Designing a minibinder against a Xanthomonadales DUF4902 protein

This site on a DUF4902 domain-containing protein from Xanthomonadales mixes exposed hydrocarbon, tryptophan rings and acidic side chains. A binder has to cover the oily parts while finding partners for any charges it takes out of water. Every structure and effect described here is predicted, and none comes from a measurement.

Target sequence: MLKTLTSWWKNRQQARREALMFERQVVVSFDDTSVSATFPSGEVQSIAWTDVDCVAIETNDSGPWDADVWWLLEGAATRVAYPQGATGDSEMLDQFSDRFPRFNDAAVIEAVGCTSNARFVCWQRGGEA

Starting binder: RKKEFKKALSLERVFAKELKFLQYIEKNNPPELDKDEKKKIYRFIIFLYILKKIMEKILKKMR

Predicted structure:
């Protein structure tokens, strides 16, 4: 009956909202010098903007209830990882656009729509102009 | 301009999550879902795909 199918769909939407709340509990923030990601565990990952050699997105094929799209700010010795949906991720997009010439917005669109294991480089130090 | 890019990302993300759910269902064939429930999921994903294509068109116009 329509009532049963509607209830099933509503339950699936609730489970998805709960998964999105986990991603939102990760907080990514920045200042003029550095970027930090703070996890619900209390873990803090940090990198200076000048140490970032590559901005990439890695996707995985984990279940529909897991964080499966991850931003990576990578340097030689350190990195910062935060999931798509983290608190502050929208402001990070603005920072990438402002700070990194030729930042690849098309790669971002491709990555967030990907459901398999993959890596998408959005910017790399020393990349061609 | 940035607002429309962020809207497109949000829609892409929603579509990807629903597609992942369909892939899970196809791979695992969970017994608690009957044929009609699977059809409803499929139709919802087609609807999201159409919305995604509309947003892609909007994004191209902003370039």
């Amino acid at each position: 009956m329509l009532k049963t199918l509607t209830s099933w769909w509503k339950n699936r939407q609730q489970a998805r909202r709960e998964a999105l709340m986990f991603e939102r509990q990760v907080v990514v923030s920045f200042d003029d010098t550095s970027v930090s990601a703070t996890f619900p565990s209390g873990e803090v990952q940090s990198i200076a903007w000048t140490d970032v050699d590559c901005v990439a997105i890695e996707t995985n094929d984990s279940g529909p209830w897991d964080a499966d799209v991850w931003w990576l700010l990578e340097g030689a010795a350190t990195r910062v990882a935060y999931p798509q949906g983290a608190t502050g991720d929208s402001e990070m997009l603005d920072q990438f656009s402002d700070r990194f010439p030729r930042f690849n917005d098309a790669a971002v669109i491709e990555a967030v729509g990907c459901t398999s294991n993959a890596r998408f480089v959005c910017w790399q130090r020393g990349g061609e102009a | 301009r940035k607002k429309e890019f962020k809207k497109a990302l949000s829609l892409e993300r929603v579509f990807a999550k629903e597609l992942k759910f369909l892939q899970y269902i196809e791979k695992n064939n969970p017994p608690e879902l009957d044929k009609d429930e699977k059809k409803k999921i499929y139709r919802f994903i087609i609807f999201l795909y159409i919305l995604k294509k509309i947003m892609e068109k909007i994004l191209k116009k902003m370039r």

The binder has 63 residues in two helices joined by a loop. Along the first helix, F5 and L9 lie on a hydrophobic patch around target I109, then R13, K17 and K20 meet an acidic area formed by target E23 and D68, and F21 and Y24 cover target P64 and W65. The second helix makes lighter contact. Each round mutates the best design so far and is compared with it. Mutations always refer to the binder.

Round 1 makes K2R and K6R in the first helix. K2 forms a salt bridge with target D98, while K6 engages target S90, L93 and D94. Introducing the pair greatly decreases predicted affinity. The variant has no reliable placement, so contacts cannot explain the loss. Both charges are kept, which suggests that side-chain shape matters.

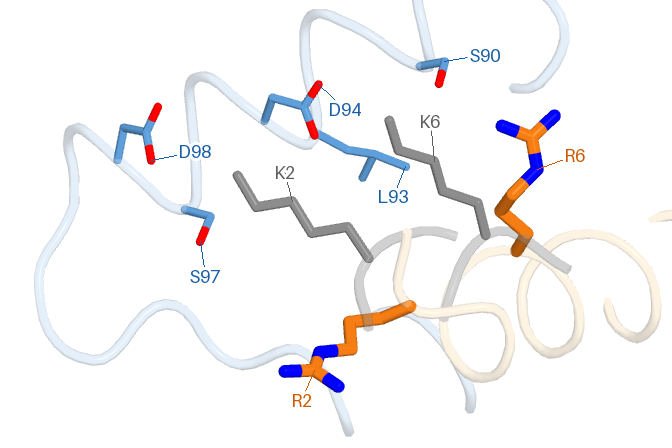
K6R and K2R near target S90, D94 and D98, with old side chains gray, new ones orange and target residues blue. Throughout, dashed lines are the polar contacts of just the one model drawn; the text goes by what most predictions agree on, which may be fewer bonds.

Round 2 combines F5I, R13K and E18Q. F5 rests on target D105, V108 and I109, R13 pairs with target E23 and D68, and E18 with target R16. Basically, the set pushes predicted binding far downward. No dependable pose emerges; a smaller hydrophobe and altered salt bridges could both contribute.

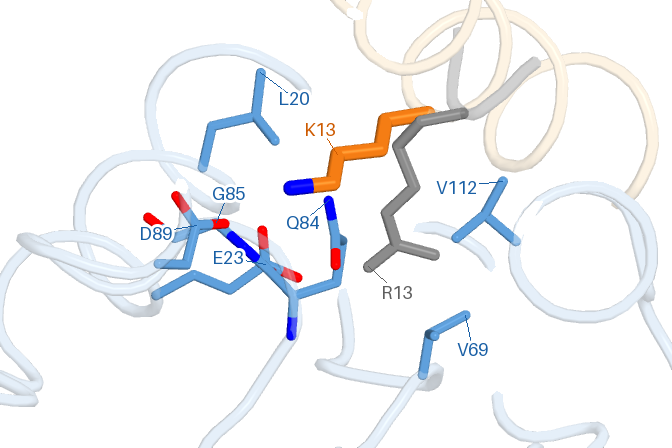
R13K near target E23, V69 and Q84.

Round 3 tries K6E, E37S and F44L. K6 pairs with target D94, while on the second helix E37 grazes target L5 and W8 and F44 touches target W9. The likely effect is that binding gets much weaker. The new contacts are uncertain, though an acid facing target D94 may be repelled.

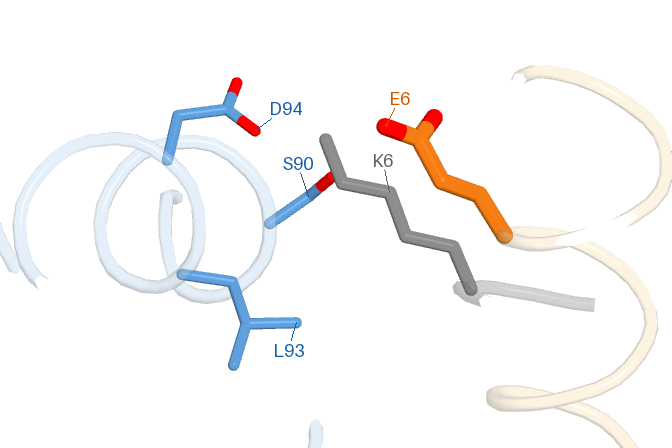
K6E near target S90, L93 and D94.

Round 4 makes A16L, Q23H and F44H, at residues touching target G113, T115 and W9 respectively. Introducing them sharply decreases predicted affinity. The binder's placement is unclear. Leucine may be too bulky where alanine sits against the target backbone, but its effect is not isolated.

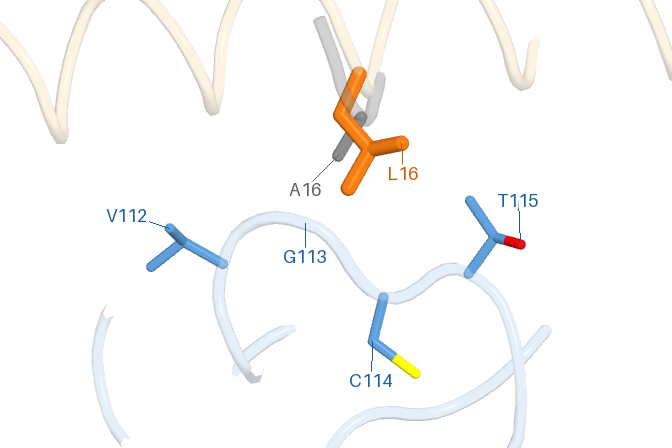
A16L near target V112, G113 and T115.

Round 5 pairs K2R with A16P, changing the partners of target D98 and G113. Basically, this pushes modelled binding steeply downward. There is no trustworthy pose to inspect, but proline lacks a backbone hydrogen-bond donor and may disrupt the first helix.

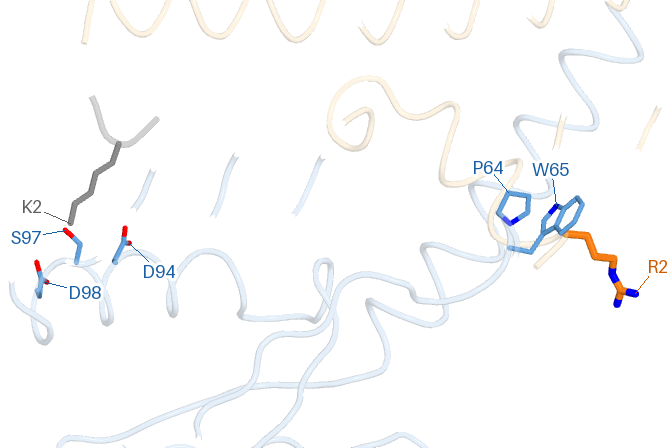
K2R near target D94, S97 and D98.

Round 6 tests K17Y and K20G. K17 pairs with target E23, and K20 binds target D68 and the backbone of target N60 and S62. The likely effect is that binding gets far weaker. No convincing pose remains. Removing two positive charges from an acidic site is a plausible cause, and glycine may also loosen the helix.

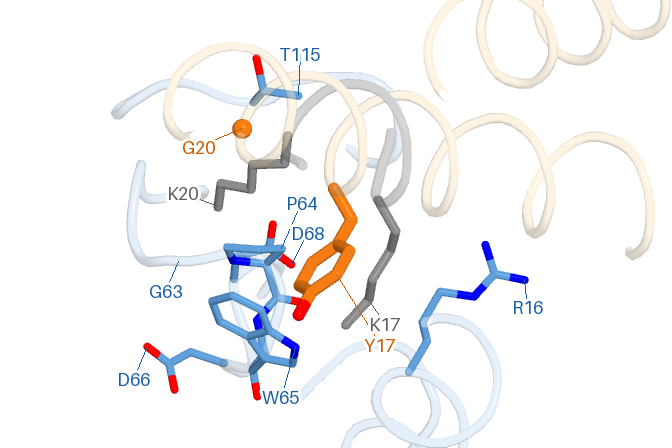
K20G and K17Y near target P64, D68 and T115.

Round 7 makes Q23N and K40Q. Q23 hydrogen-bonds to target T115, and K40 leans on target L5. Introducing them leaves predicted affinity about unchanged, so the starting binder remains the best design so far. Both contacts vanish, perhaps offset by binder K17 reaching target D68 and the backbone of target D66.

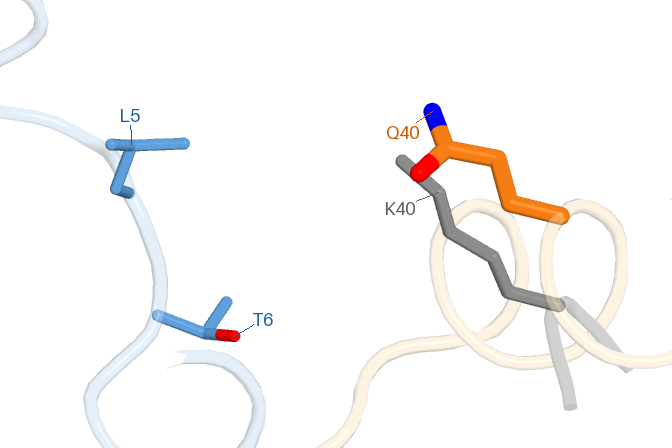
K40Q near target L5 and T6.

Round 8 puts F44D and K60F into the second helix. F44 touches target W9, whereas K60 has no regular partner. Basically, the pair pushes predicted binding far upward, and both are kept. The binder shifts, its D44 makes no lasting contact, and its F60 settles on target A106 and I109. Binder R1 also gains a salt bridge with target D105. Covering more of the hydrophobic patch probably helps, though neither mutation is tested alone.

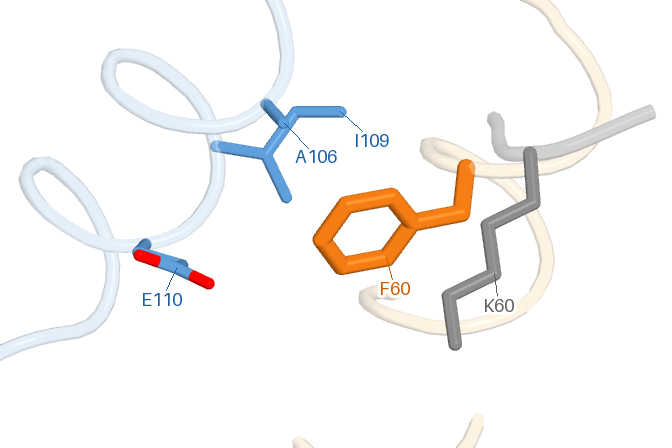
K60F near target A106, I109 and E110.

Round 9 combines E12L, L19I and K27R in the first helix. E12 lies against target V112 and G113; the other two lack stable contacts. The likely effect is that binding gets stronger, and all three carry forward. Binder L12 adds target I109, I19 reaches target T115, and R27 binds the side chain and backbone of target D61. Leucine plausibly avoids the cost of burying an acid on an oily surface, although the credit is shared.

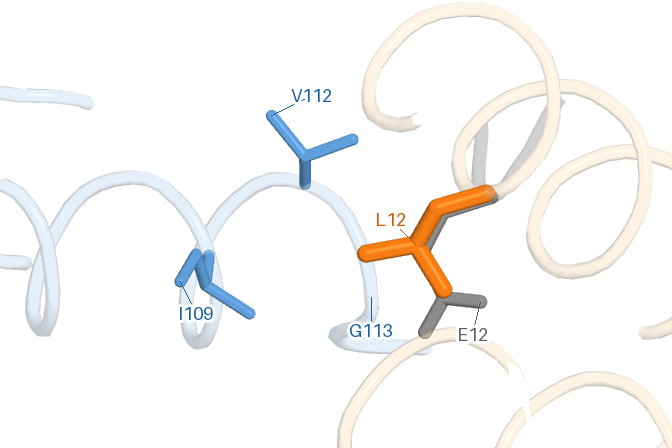
E12L near target I109, V112 and G113.

Round 10 makes R13H, K17R and R43A. R13 and K17 both pair with target E23 and D68, while R43 has no steady partner. Introducing the three increases predicted affinity, and they are retained. Binder H13 hydrogen-bonds to target D68 and nestles against target V69, Q84 and V112. Binder R17 holds both acids and adds target L20, and A43 stays unengaged. One arginine beside a compact ring may fit better than two long cations sharing the same acids.

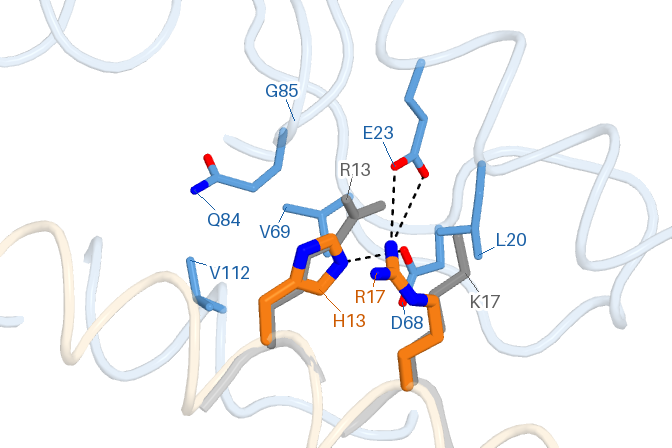
R13H and K17R near target L20, E23, D68 and Q84.

Round 11 tries F21N and N28Q. F21 now sits among target W9, R12, Q13, R16 and P64, and N28 touches target W8. Basically, predicted binding goes almost nowhere, and neither is kept. Binder N21 retains only target P64, and Q28 loses contact. New packing by binder K20, Y24 and I25 may compensate, but the contacts do not clearly explain this tolerance.

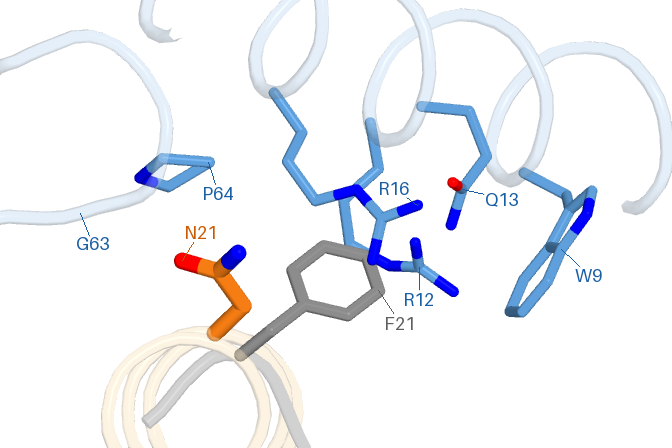
F21N near target W9, R12, R16 and P64.

Round 12 combines K2R, V14G and Y49K. K2 now only brushes target D94 and S97, and the others have no consistent contact. The likely effect is that binding gets neither stronger nor weaker, so the set is dropped. Binder R2 bonds to target S97 and D105, but such peripheral polar contacts may offer little over contact with water.

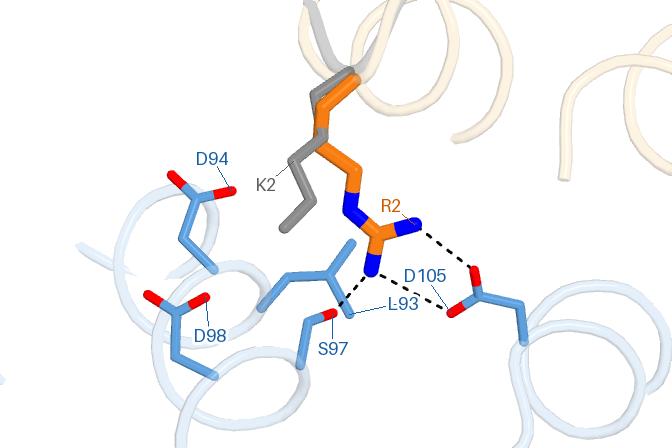
K2R near target D94, S97 and D105.

Round 13 makes Y24N, I41V and K52Y. Y24 lies among target W8, G63, P64 and W65 and hydrogen-bonds to target R12. I41 touches target L2, and K52 meets target G113 and T115. Introducing these greatly decreases predicted affinity. Binder N24 and V41 disengage, and Y52 lacks lysine's hydrogen bond to the target G113 backbone. Losing the ring at position 24 is a likely contributor.

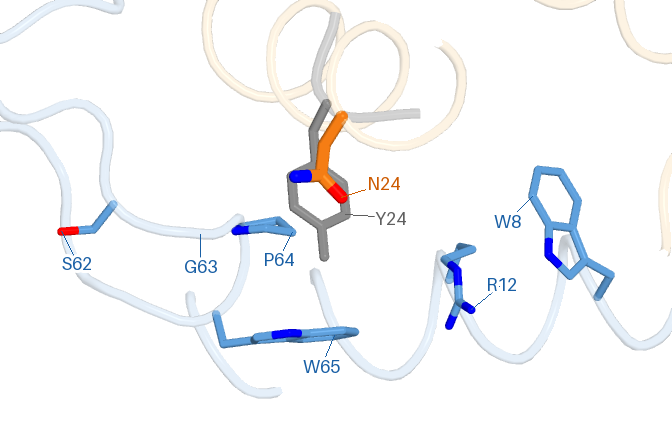
Y24N near target W8, R12, P64 and W65.

Round 14 restores three starting residues with L12E, R17K and I19L. L12 covers target I109, V112 and G113, R17 meets target L20, E23 and D68, and I19 touches target T115. Basically, this pushes predicted binding far downward. The salt bridges survive, but these positions lose target I109, L20 and T115, suggesting that their nonpolar packing matters collectively.

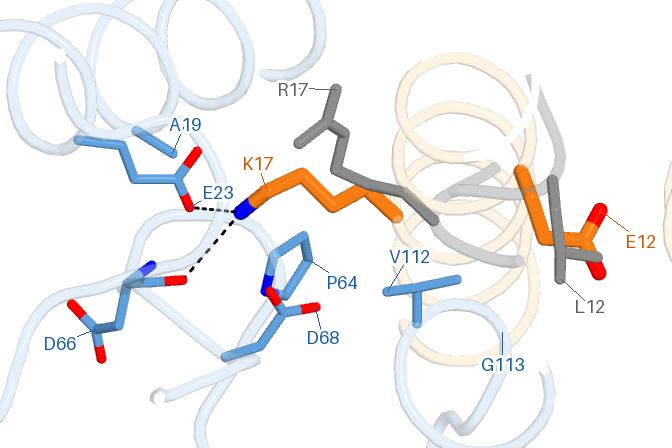
R17K and L12E near target E23, D68, V112 and G113.

Round 15 tests L9I, H13Y and E56I. L9 rests on target V108, I109 and V112, H13 meets target D68, V69, Q84 and V112, and E56 touches target I109. The likely effect is that binding gets much weaker. Binder I9 loses target V108, Y13 gains a hydrogen bond to target E23 but leaves target V112, and I56 keeps its partner. The pose shifts, perhaps because the new shapes fit poorly.

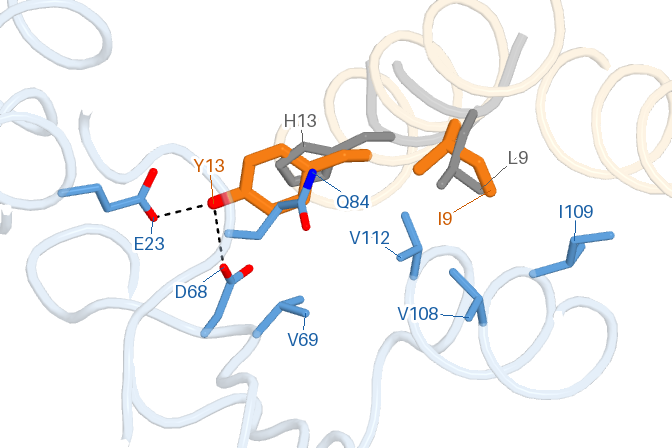
H13Y and L9I near target E23, D68, V108 and V112.

Round 16 pairs L22D with Y24W. L22 has no regular partner, while Y24 spans target W8, R12 and the loop around target P64. Introducing both sharply decreases predicted affinity. Binder D22 pairs with target R12, but W24 holds only the loop, and binder F21 and I25 lose target W9. The larger ring or the new charge may disturb packing against the target's first helix.

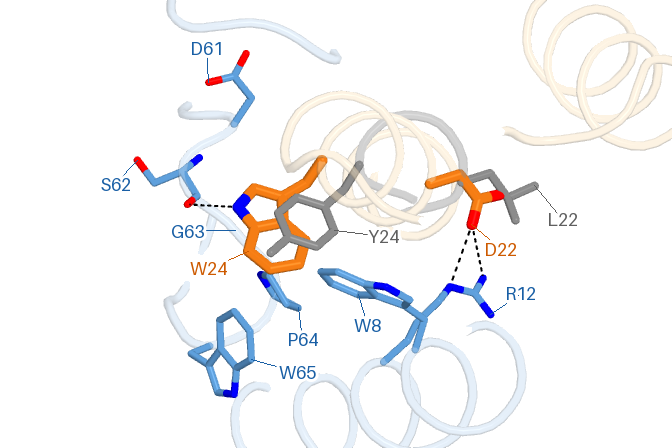
Y24W and L22D near target W8, R12, S62 and W65.

Round 17 changes the binder loop with E32L and L33Y. E32 rests on target T6, and L33 skims target L2. Basically, the pair pushes expected binding steeply downward. Neither new residue finds a firm partner, binder P30 leaves target W8, and binder K52 loses its hydrogen bond to target G113. The loop may help position both helices.

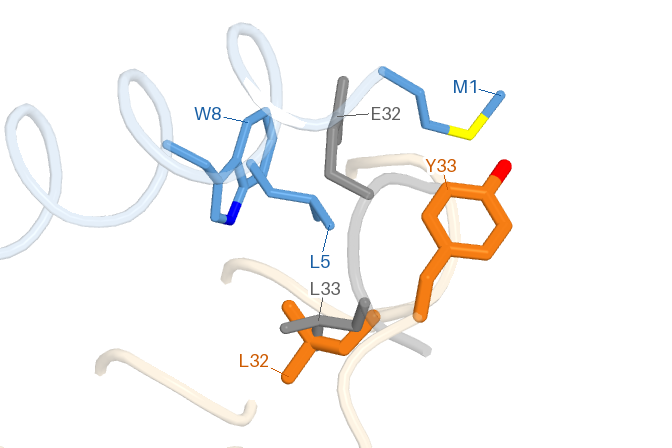
E32L and L33Y near target M1, L5 and W8.

Round 18 makes I19M, I25Y and E37S. I19 touches target T115, I25 lies against target W8 and W9, and E37 grazes target M1. The likely effect is that binding gets weaker. Binder M19 keeps its partner and S37 remains marginal, but Y25 and F21 both lose target W9. Tyrosine may be too large to fit against both tryptophans.

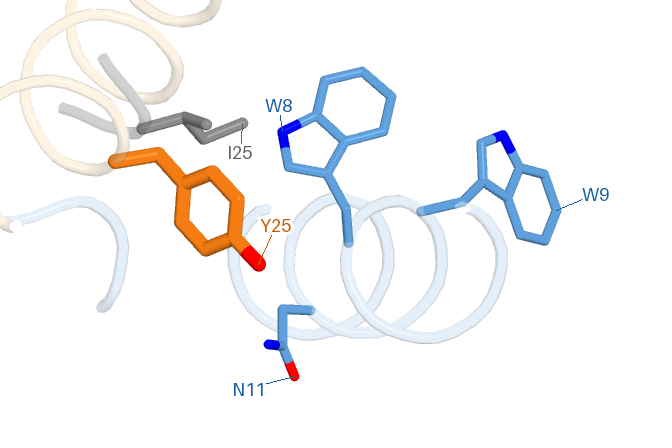
I25Y near target W8, W9 and N11.

The best design overall comes from round 10 and is predicted to bind far better than the starting binder. It carries E12L, R13H, K17R, L19I, K27R, R43A, F44D and K60F, and its interface is modelled with confidence.

Final binder: RKKEFKKALSLLHVFAREIKFLQYIERNNPPELDKDEKKKIYADIIFLYILKKIMEKILFKMR

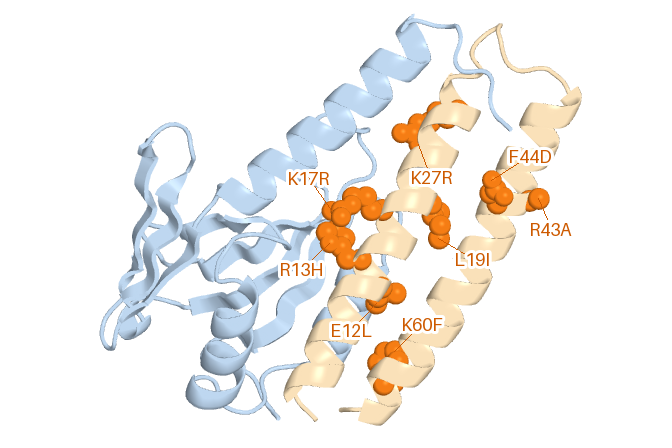
The final complex, with the target pale blue, the binder pale orange and side chains that differ from the start as orange spheres.

The predictions favor covering target A106, V108, I109 and V112 with hydrophobic side chains from both binder helices: F5, L9, L12, L59 and F60. At the acidic area around target E23 and D68, they favor positive binder R17 and K20 beside a compact H13. Against target G113 and T115, the favored binder places a small A16, a branched I19 and a hydrogen-bonding K52. Binder Y24 and I25 cover the target's tryptophans, while binder K6 and R27 add polar contacts at either end of the first helix.

Because mutations come in groups, advice on single positions is an inference. The predictions argue against acids at binder positions 6 and 12, bulk or proline at 16, removing the charges at 17 and 20, tyrosine at 13 or 25, and replacing Y24 or the loop pair E32 and L33. They also give no reason to chase contacts for their own sake, since binder F21 can shed most of its partners at little predicted cost and an extra salt bridge at position 2 brings no evident gain. What they favor is close nonpolar packing around a positive center matched to the target's acids.